Tuning a Minibinder Against Molybdopterin Synthase

The target was the catalytic subunit of a bacterial molybdopterin synthase, an enzyme of molybdenum cofactor synthesis. Its site combined aromatic and other nonpolar side chains with glutamates and arginines, spread over helices, strands and loops.

Target sequence: MSRFRPASAARARSPSFRRSREAEAVGVRVQTADFDLSREVKQLVGGRTDVGAIVTFTGTVRDQAKGQPITAMALEHYPGMTEAELERVEAEARLRWPLQATLIIHRYGELKPGDNIVLVVTASAHRQAAFEAAEFLMDYLKTRAPFWKKETPAEGESHWVDARESDDAAAERWRR

The starting binder, a 74-residue helical protein: NFEEELKKIVDDMIEDDEDLAERVAKWAKIMVEDGAPEKHLKMLKSWAKKEAKYIPGNYMDRLMDLIEKYLKEQ

Predicted structure:
């Protein structure tokens, strides 16, 4: 116990870790497990008095795509690469808007209609910044994020889904 | 070899778009470290196809061609 005194090691590790999770309140998680919106928001911004707006977006699996019924959806990612790209776009959002906190949780694996896919949380002193940042992040996630979606229609084979041109146009407005 | 050809593409990117070059270099490093499994090569090709819409020039086309060449040699 005395050989690993927390004081010196804890200061180097503990303050940095706590600051990463609490003071900056920034997170990217790519996981198979579901998430709890209320718990995540409380952990991200609970007790803060410098936040005036919290925007949350939850994406879920619909039971159809382009008017055709689907029975399953599978999401794949490239471990390491996907996380790095999400961290980059989250950092970009923080450069563009005055944000106190951001969180992206994105699921992968097999999902069914009604399942959660993604949670985005942005927190700012100002509602406009929180709204715009959340929209910026979601436009990226829908179009450019390195996830690959395979849908299983009620009849027929699974197929990989390409991004739509309308989603690309929405993402383009953020290039400036 | 694949790594050398990929490095050439990244080096050319640096002169035109340093941020893109940095992103691709990170992806290249991860892919080399994980042994470039066929599934991950296909994912990188798919990513490059999506990104080609946002990136001027032919860098993404060159990346896709390189990946396809390597996939065929497996």
């Amino acid at each position: 116990m005395s050989r690993f005194r927390p004081a010196s090691a804890a200061r180097a590790r503990s303050p940095s870790f706590r600051r990463s999770r609490e003071a900056e309140a920034v997170g990217v998680r790519v996981q198979t497990a579901d998430f709890d919106l209320s718990r995540e928001v409380k952990q991200l911004v609970g007790g803060r008095t410098d936040v005036g707006a919290i925007v949350t977006f939850t994406g879920t699996v619909r039971d159809q795509a382009k008017g055709q019924p689907i029975t399953a959806m599978a999401l794949e990612h490239y471990p390491g690469m996907t996380e790095a790209e999400l961290e980059r776009v989250e950092a970009e959002a923080r450069l563009r808007w005055p944000l106190q906190a951001t969180l992206i949780i994105h699921r992968y694996g097999e999902l069914k209609p009604g399942d959660n896919i993604v949670l985005v949380v942005t927190a700012s002193a100002h509602r406009q910044a929180a709204f715009e940042a959340a929209e910026f992040l979601m436009d990226y996630l829908k179009t450019r994020a390195p996830f690959w979606k395979k849908e299983t229609p009620a009849e027929g084979e699974s197929h990989w889904v390409d991004a739509r041109e309308s989603d690309d146009a929405a993402a383009e407005r953020w290039r400036r | 070899n694949f790594e050398e050809e990929l490095k050439k593409i990244v080096d050319d990117m640096i002169e035109d778009d340093e941020d893109l070059a940095e992103r691709v270099a990170k992806w290249a490093k991860i892919m080399v470290e994980d042994g470039a499994p066929e599934k991950h090569l296909k994912m990188l090709k798919s990513w490059a196809k999506k990104e080609a819409k946002y990136i001027p020039g032919n860098y993404m086309d060159r990346l896709m061609d390189l990946i396809e060449k390597y996939l065929k040699e497996q």

All structures and binding effects here were computed, and none was measured. Each round altered the current lead, initially the starting binder. Swaps always name binder residues, and their contact partners belong to the target.

Round 1 was Ile30Phe + Asp34Thr + Met43Lys + Lys53Arg. Ile30 had rested on Tyr78 and Gly80, Asp34 hydrogen-bonded to Tyr78, Met43 touched His77, Tyr78 and Trp148, and Lys53 paired with Asp168. The variant's predicted binding was far weaker than the lead's. The binder shifted, Phe30 added Pro79, and Arg53 paired with Glu172. Thr34 lost its contact, while Lys43 lay against Trp148 and Trp160. Disturbing the contacts around Tyr78 may have been costly, although no swap was isolated.

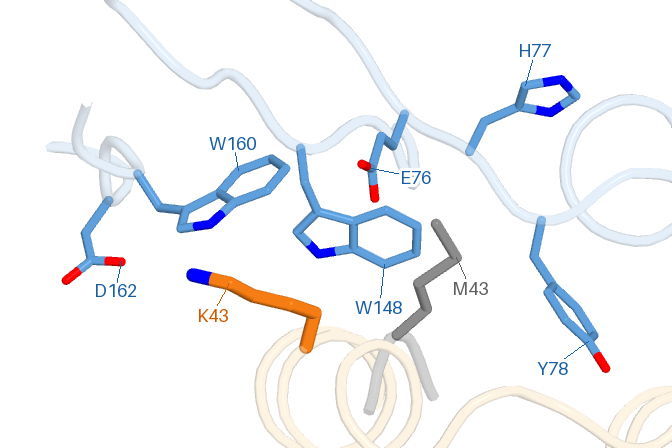
Met43Lys near target Tyr78, Trp148 and Trp160, with the old side chain gray, the new one orange and target residues blue. Only one of the repeated predictions is pictured each time, with dashes for its possible hydrogen bonds; the description keeps to bonds found in a majority of the models.

Round 2 tried Met43Leu alone, at the residue touching His77, Tyr78 and Trp148. The modelled result was poorer binding. Leu43 kept both aromatic partners but lost His77, suggesting that a shorter, branched side chain fitted less well than flexible methionine.

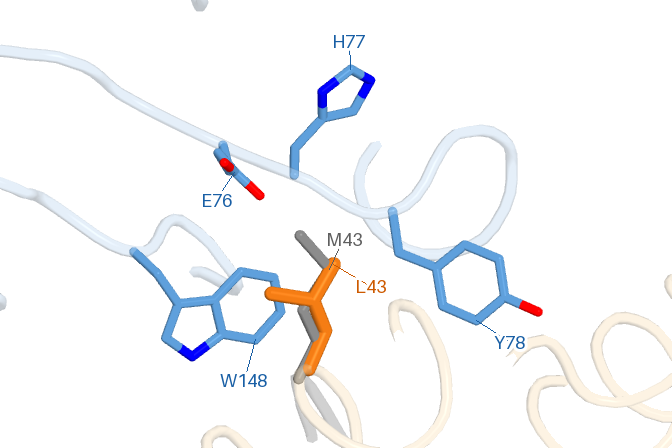
Met43Leu beside target His77, Tyr78 and Trp148.

Round 3 combined Arg23Lys + Asp34Gln + Ser46Gly + Lys50Gln. Arg23 had formed a salt bridge with Glu85 and lain against Arg88, Asp34 bonded to Tyr78, Ser46 bonded to Trp148, and Lys50 grazed Thr143, Ala145 and Phe147. The computed binding call was a large loss. The binder sat differently, with Lys23 only brushing Pro79 and Gly80, Gln34 meeting Trp148 and Trp160, and positions 46 and 50 making no lasting contact. Losing several polar anchors together probably undid the original placement.

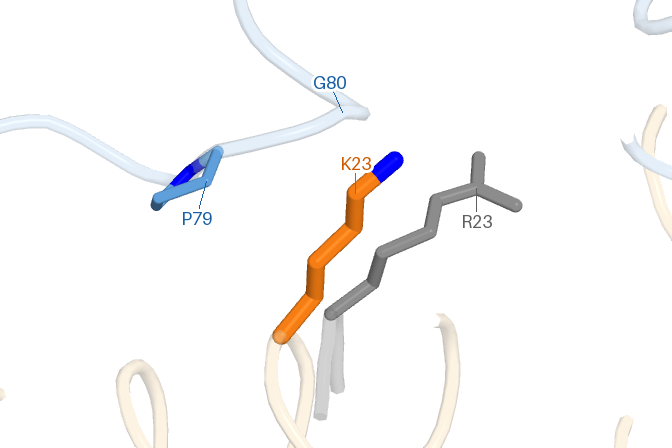
Arg23Lys near target Pro79 and Gly80, with the old binder laid onto the new pose.

Round 4 was Lys8Glu + Trp27Tyr + Val32Ile + Lys39Pro. Lys8 and Val32 had no regular partners, Trp27 covered Met81 and Glu85, and Lys39 paired with Glu76. The model indicated essentially unaltered binding, and the lead was retained. In a shifted pose, Tyr27 added Ala84 and a hydrogen bond to Glu85, and binder Asp19 paired with Arg88, but Pro39 gave up the salt bridge. Gains and losses may have cancelled.

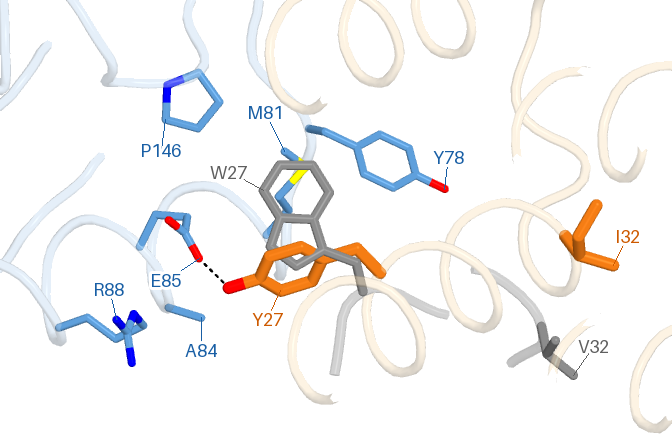
Trp27Tyr and Val32Ile, shown with target Met81, Ala84 and Glu85.

Round 5 tested Arg23Glu + Ile30Val + Met31Phe + Lys50Gln. Arg23 had paired with Glu85, Ile30 and, faintly, Met31 touched Tyr78, and Lys50 skimmed the region around Ala145. Per the model, the set probably lowered affinity greatly. No reliable bound arrangement emerged. Glu23 would have faced the like-charged Glu85, a plausible cause that could not be separated from the other swaps.

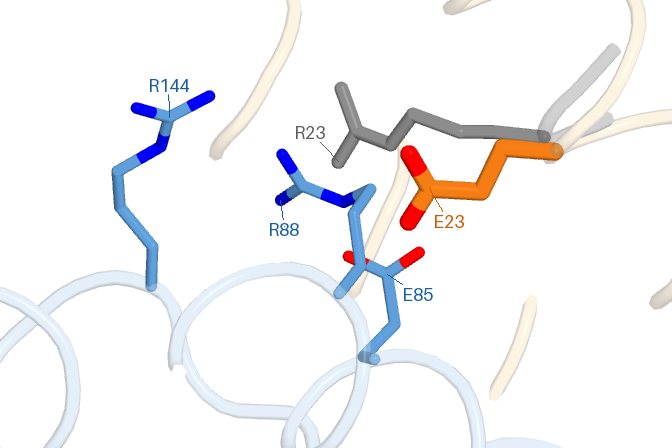
Arg23Glu laid onto the earlier pose, near target Glu85, Arg88 and Arg144.

Round 6 was Asp19Ser + Trp27Tyr + Ile30Asn + His40Tyr. Asp19 had no lasting partner, Trp27 covered Met81 and Glu85, Ile30 met Tyr78 and Gly80, and His40 leaned on Tyr78. This variant was predicted to bind more strongly, and it became the current lead with all four swaps.

Tyr27 again reached Ala84 and bonded to Glu85, while Tyr40 kept Tyr78 and bonded to Glu76. Ser19 made no contact, and Asn30 only grazed Tyr78. As the binder shifted, its Trp47 gained Pro146 and its Met43 left Tyr78. Tyrosine plausibly suited this surface because its ring can cover nonpolar atoms while its hydroxyl reaches a carboxylate. Credit belonged to the set, however, since Trp27Tyr had also appeared in the neutral round 4.

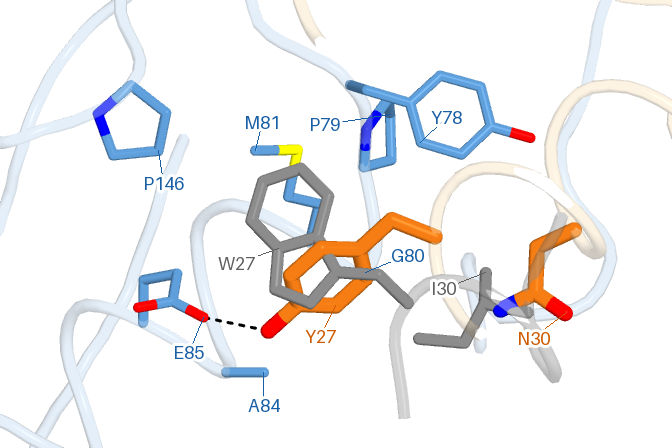
Trp27Tyr and Ile30Asn near target Tyr78, Met81, Ala84 and Glu85.

Round 7 made the swap Pro37Leu in the loop between the helices, where proline had touched the target's Phe4. The predicted result was much poorer binding. The model could not place the binder with confidence. Proline restricts the backbone, so it may have held the turn that positioned both helices.

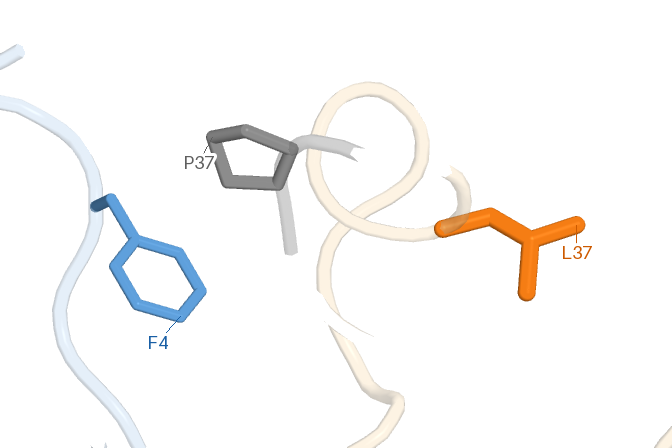
Pro37Leu laid onto the earlier pose, beside target Phe4.

Round 8 combined Arg23Lys + Ala36Glu + Lys39Tyr + Ile55Pro. Arg23 and Lys39 had paired with Glu85 and Glu76, Ala36 touched Phe4, and Ile55 brushed Arg144. The computed call against the target was a heavy loss. No dependable pose was found. Proline could have disrupted the second helix, and both salt bridges were put at risk, so the cause remained open.

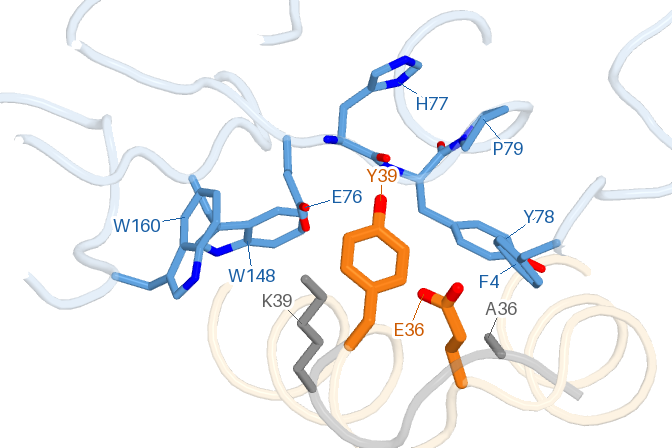
Lys39Tyr and Ala36Glu laid onto the earlier pose, near target Phe4, Glu76 and Tyr78.

Round 9 tested Pro56Ser, at a second-helix position with no regular target contact. The model reported improved binding, and the swap was carried into the current lead. Ser56 had no partner either, so its contacts did not explain the gain. Serine restores the backbone amide hydrogen that proline lacks, which may have steadied the helix.

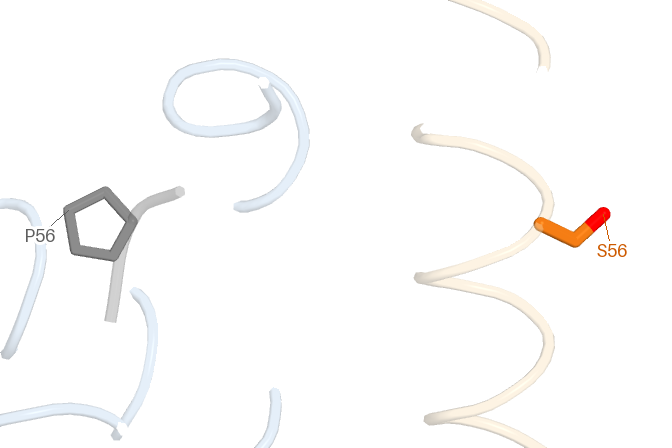
Pro56Ser, with the old binder laid onto the new pose and no target residue close enough to draw.

Round 10 was Asp34Ser, at the residue hydrogen-bonded to Tyr78. According to the model, it probably lowered affinity. Ser34 still made that bond, leaving the loss unexplained by contacts. A charged carboxylate may accept the tyrosine's hydrogen more effectively than a neutral hydroxyl does.

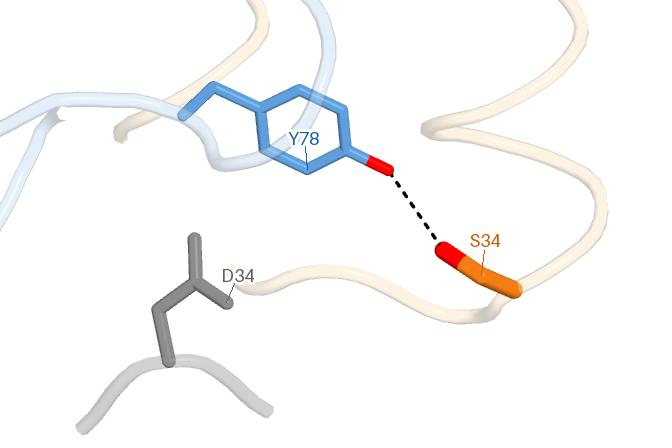
Asp34Ser beside target Tyr78, with the old binder laid onto the new pose.

Round 11 tried Asp61Ser. Asp61 had paired with Arg175 while lying near the like-charged Glu172. Predicted binding was about as strong as before, and the swap was not adopted. Ser61 bonded to Glu172 and touched Arg175, which now paired with binder Asp65. The neighboring acid apparently made up for the lost salt bridge.

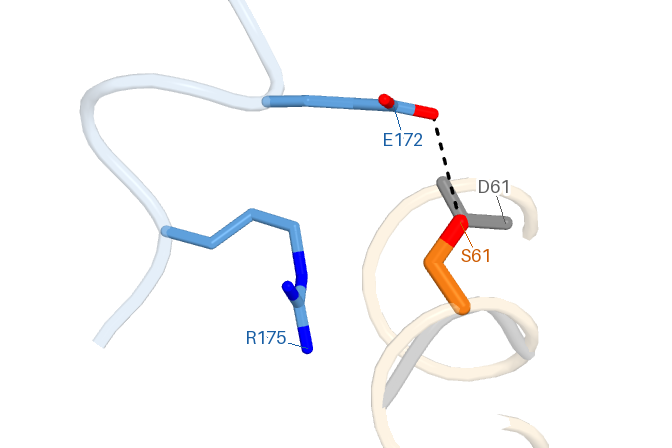
Asp61Ser near target Glu172 and Arg175, with the old binder laid onto the new pose.

Round 12 reversed a charge with Lys42Glu, where lysine had no lasting partner. Modelled binding was essentially unaffected, and the lead kept Lys42. Glu42 likewise stayed clear of the target, which probably explained why its charge mattered little.

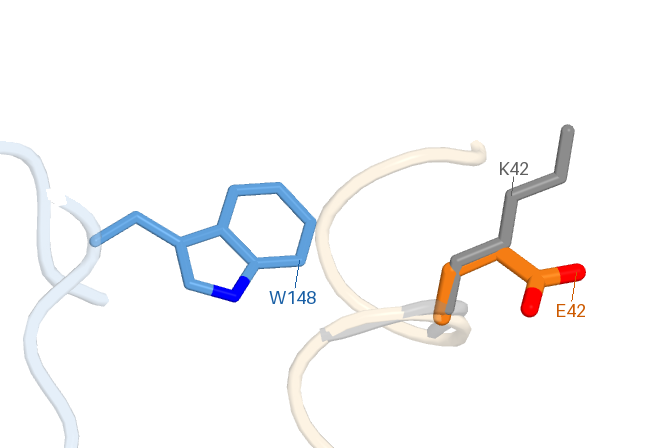
Lys42Glu, shown with target Trp148.

Round 13 tested Met43Phe, with methionine now resting only on Trp148. The computed call was no appreciable change, so Met43 stayed. Phe43 met the same tryptophan, suggesting that a ring could substitute for methionine in this pose. Leucine had been tried in an earlier pose, so the two were not directly comparable.

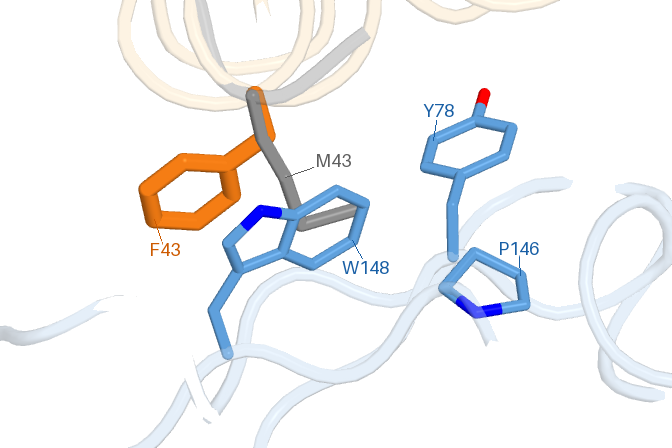
Met43Phe near target Tyr78, Pro146 and Trp148.

Round 14 was Tyr27Asn + Lys39Glu + Lys50Gln + Glu51Lys. Tyr27 had covered Met81, Ala84 and Glu85, Lys39 paired with Glu76, Lys50 lay against Arg164, and Glu51 paired with Arg144. The model indicated severely impaired binding. It gave no trustworthy placement. The swaps removed a ring and turned two attractive pairs into potential repulsions, probably a combined burden.

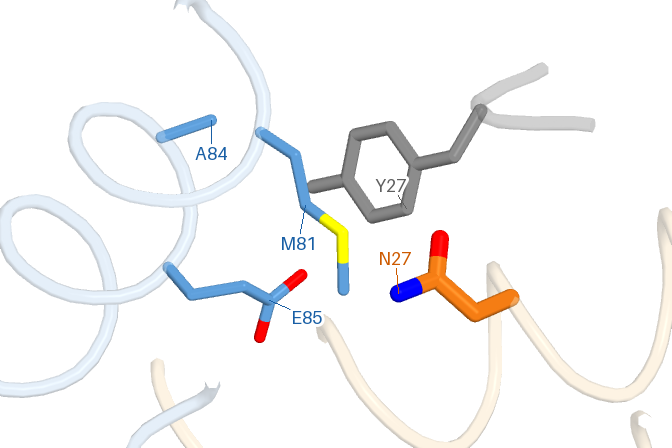
Tyr27Asn laid onto the earlier pose, near target Met81, Ala84 and Glu85.

Round 15 made the swap Tyr54Glu, where the ring had leaned on Arg144. In the model, it probably reduced affinity sharply. Glu54 found no steady partner, the binder shifted, and its Trp47 lost Arg164. Although glutamate complements arginine in charge, this position seemed to need a broad surface for the arginine to lie against.

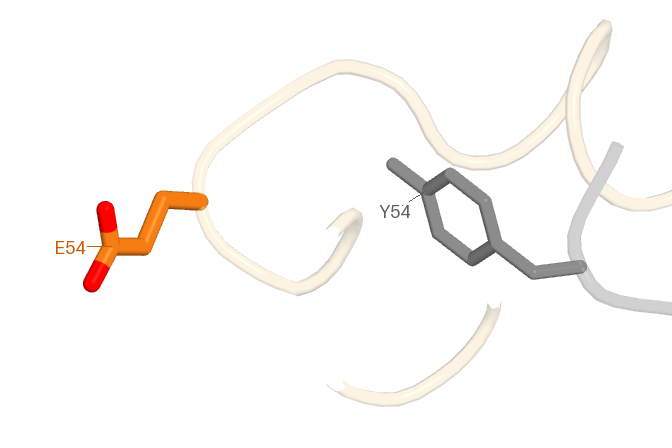
Tyr54Glu, with the old binder laid onto the new pose and no target residue close enough to draw.

The best design was the lead from round 9, carrying Asp19Ser + Trp27Tyr + Ile30Asn + His40Tyr + Pro56Ser. Its interface was modelled with confidence, and its predicted binding was far better than the starting binder's.

Final sequence: NFEEELKKIVDDMIEDDESLAERVAKYAKNMVEDGAPEKYLKMLKSWAKKEAKYISGNYMDRLMDLIEKYLKEQ

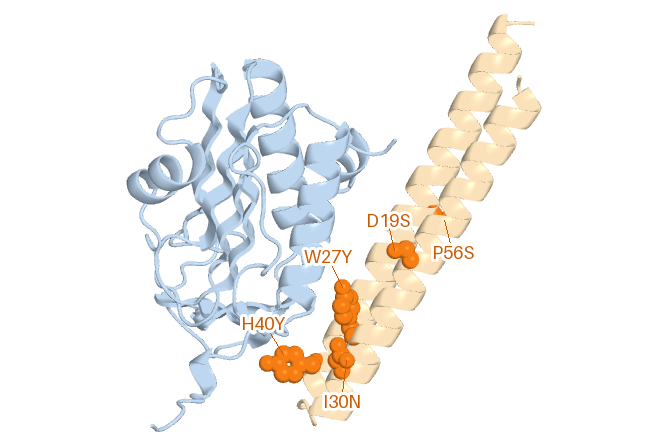
The final complex, with the target pale blue, the binder pale orange and side chains differing from the start as orange spheres.

The predictions favored a binder with aromatic side chains over the target's exposed surfaces: Tyr27 on Met81 and Ala84 with a bond to Glu85, Tyr40 on Tyr78 with a bond to Glu76, and Tyr54 on Arg144. Binder Trp47, never varied, spanned Met81, Glu85, Pro146 and Arg164. Position 43 suited methionine or phenylalanine against Trp148, and position 34 preferred aspartate for Tyr78. Around these, binder Arg23, Lys39 and Glu51 complemented target Glu85, Glu76 and Arg144, although none was tested alone and Lys39 was lost in one neutral set.

The predictions also favored proline at loop position 37 and serine over proline at helical position 56, while tolerating swaps at 42 and 61. They argued against leucine at 37 or, in the starting pose, at 43, serine at 34 and glutamate at 54, and against combinations that replaced Arg23 or reversed the charges in salt bridges.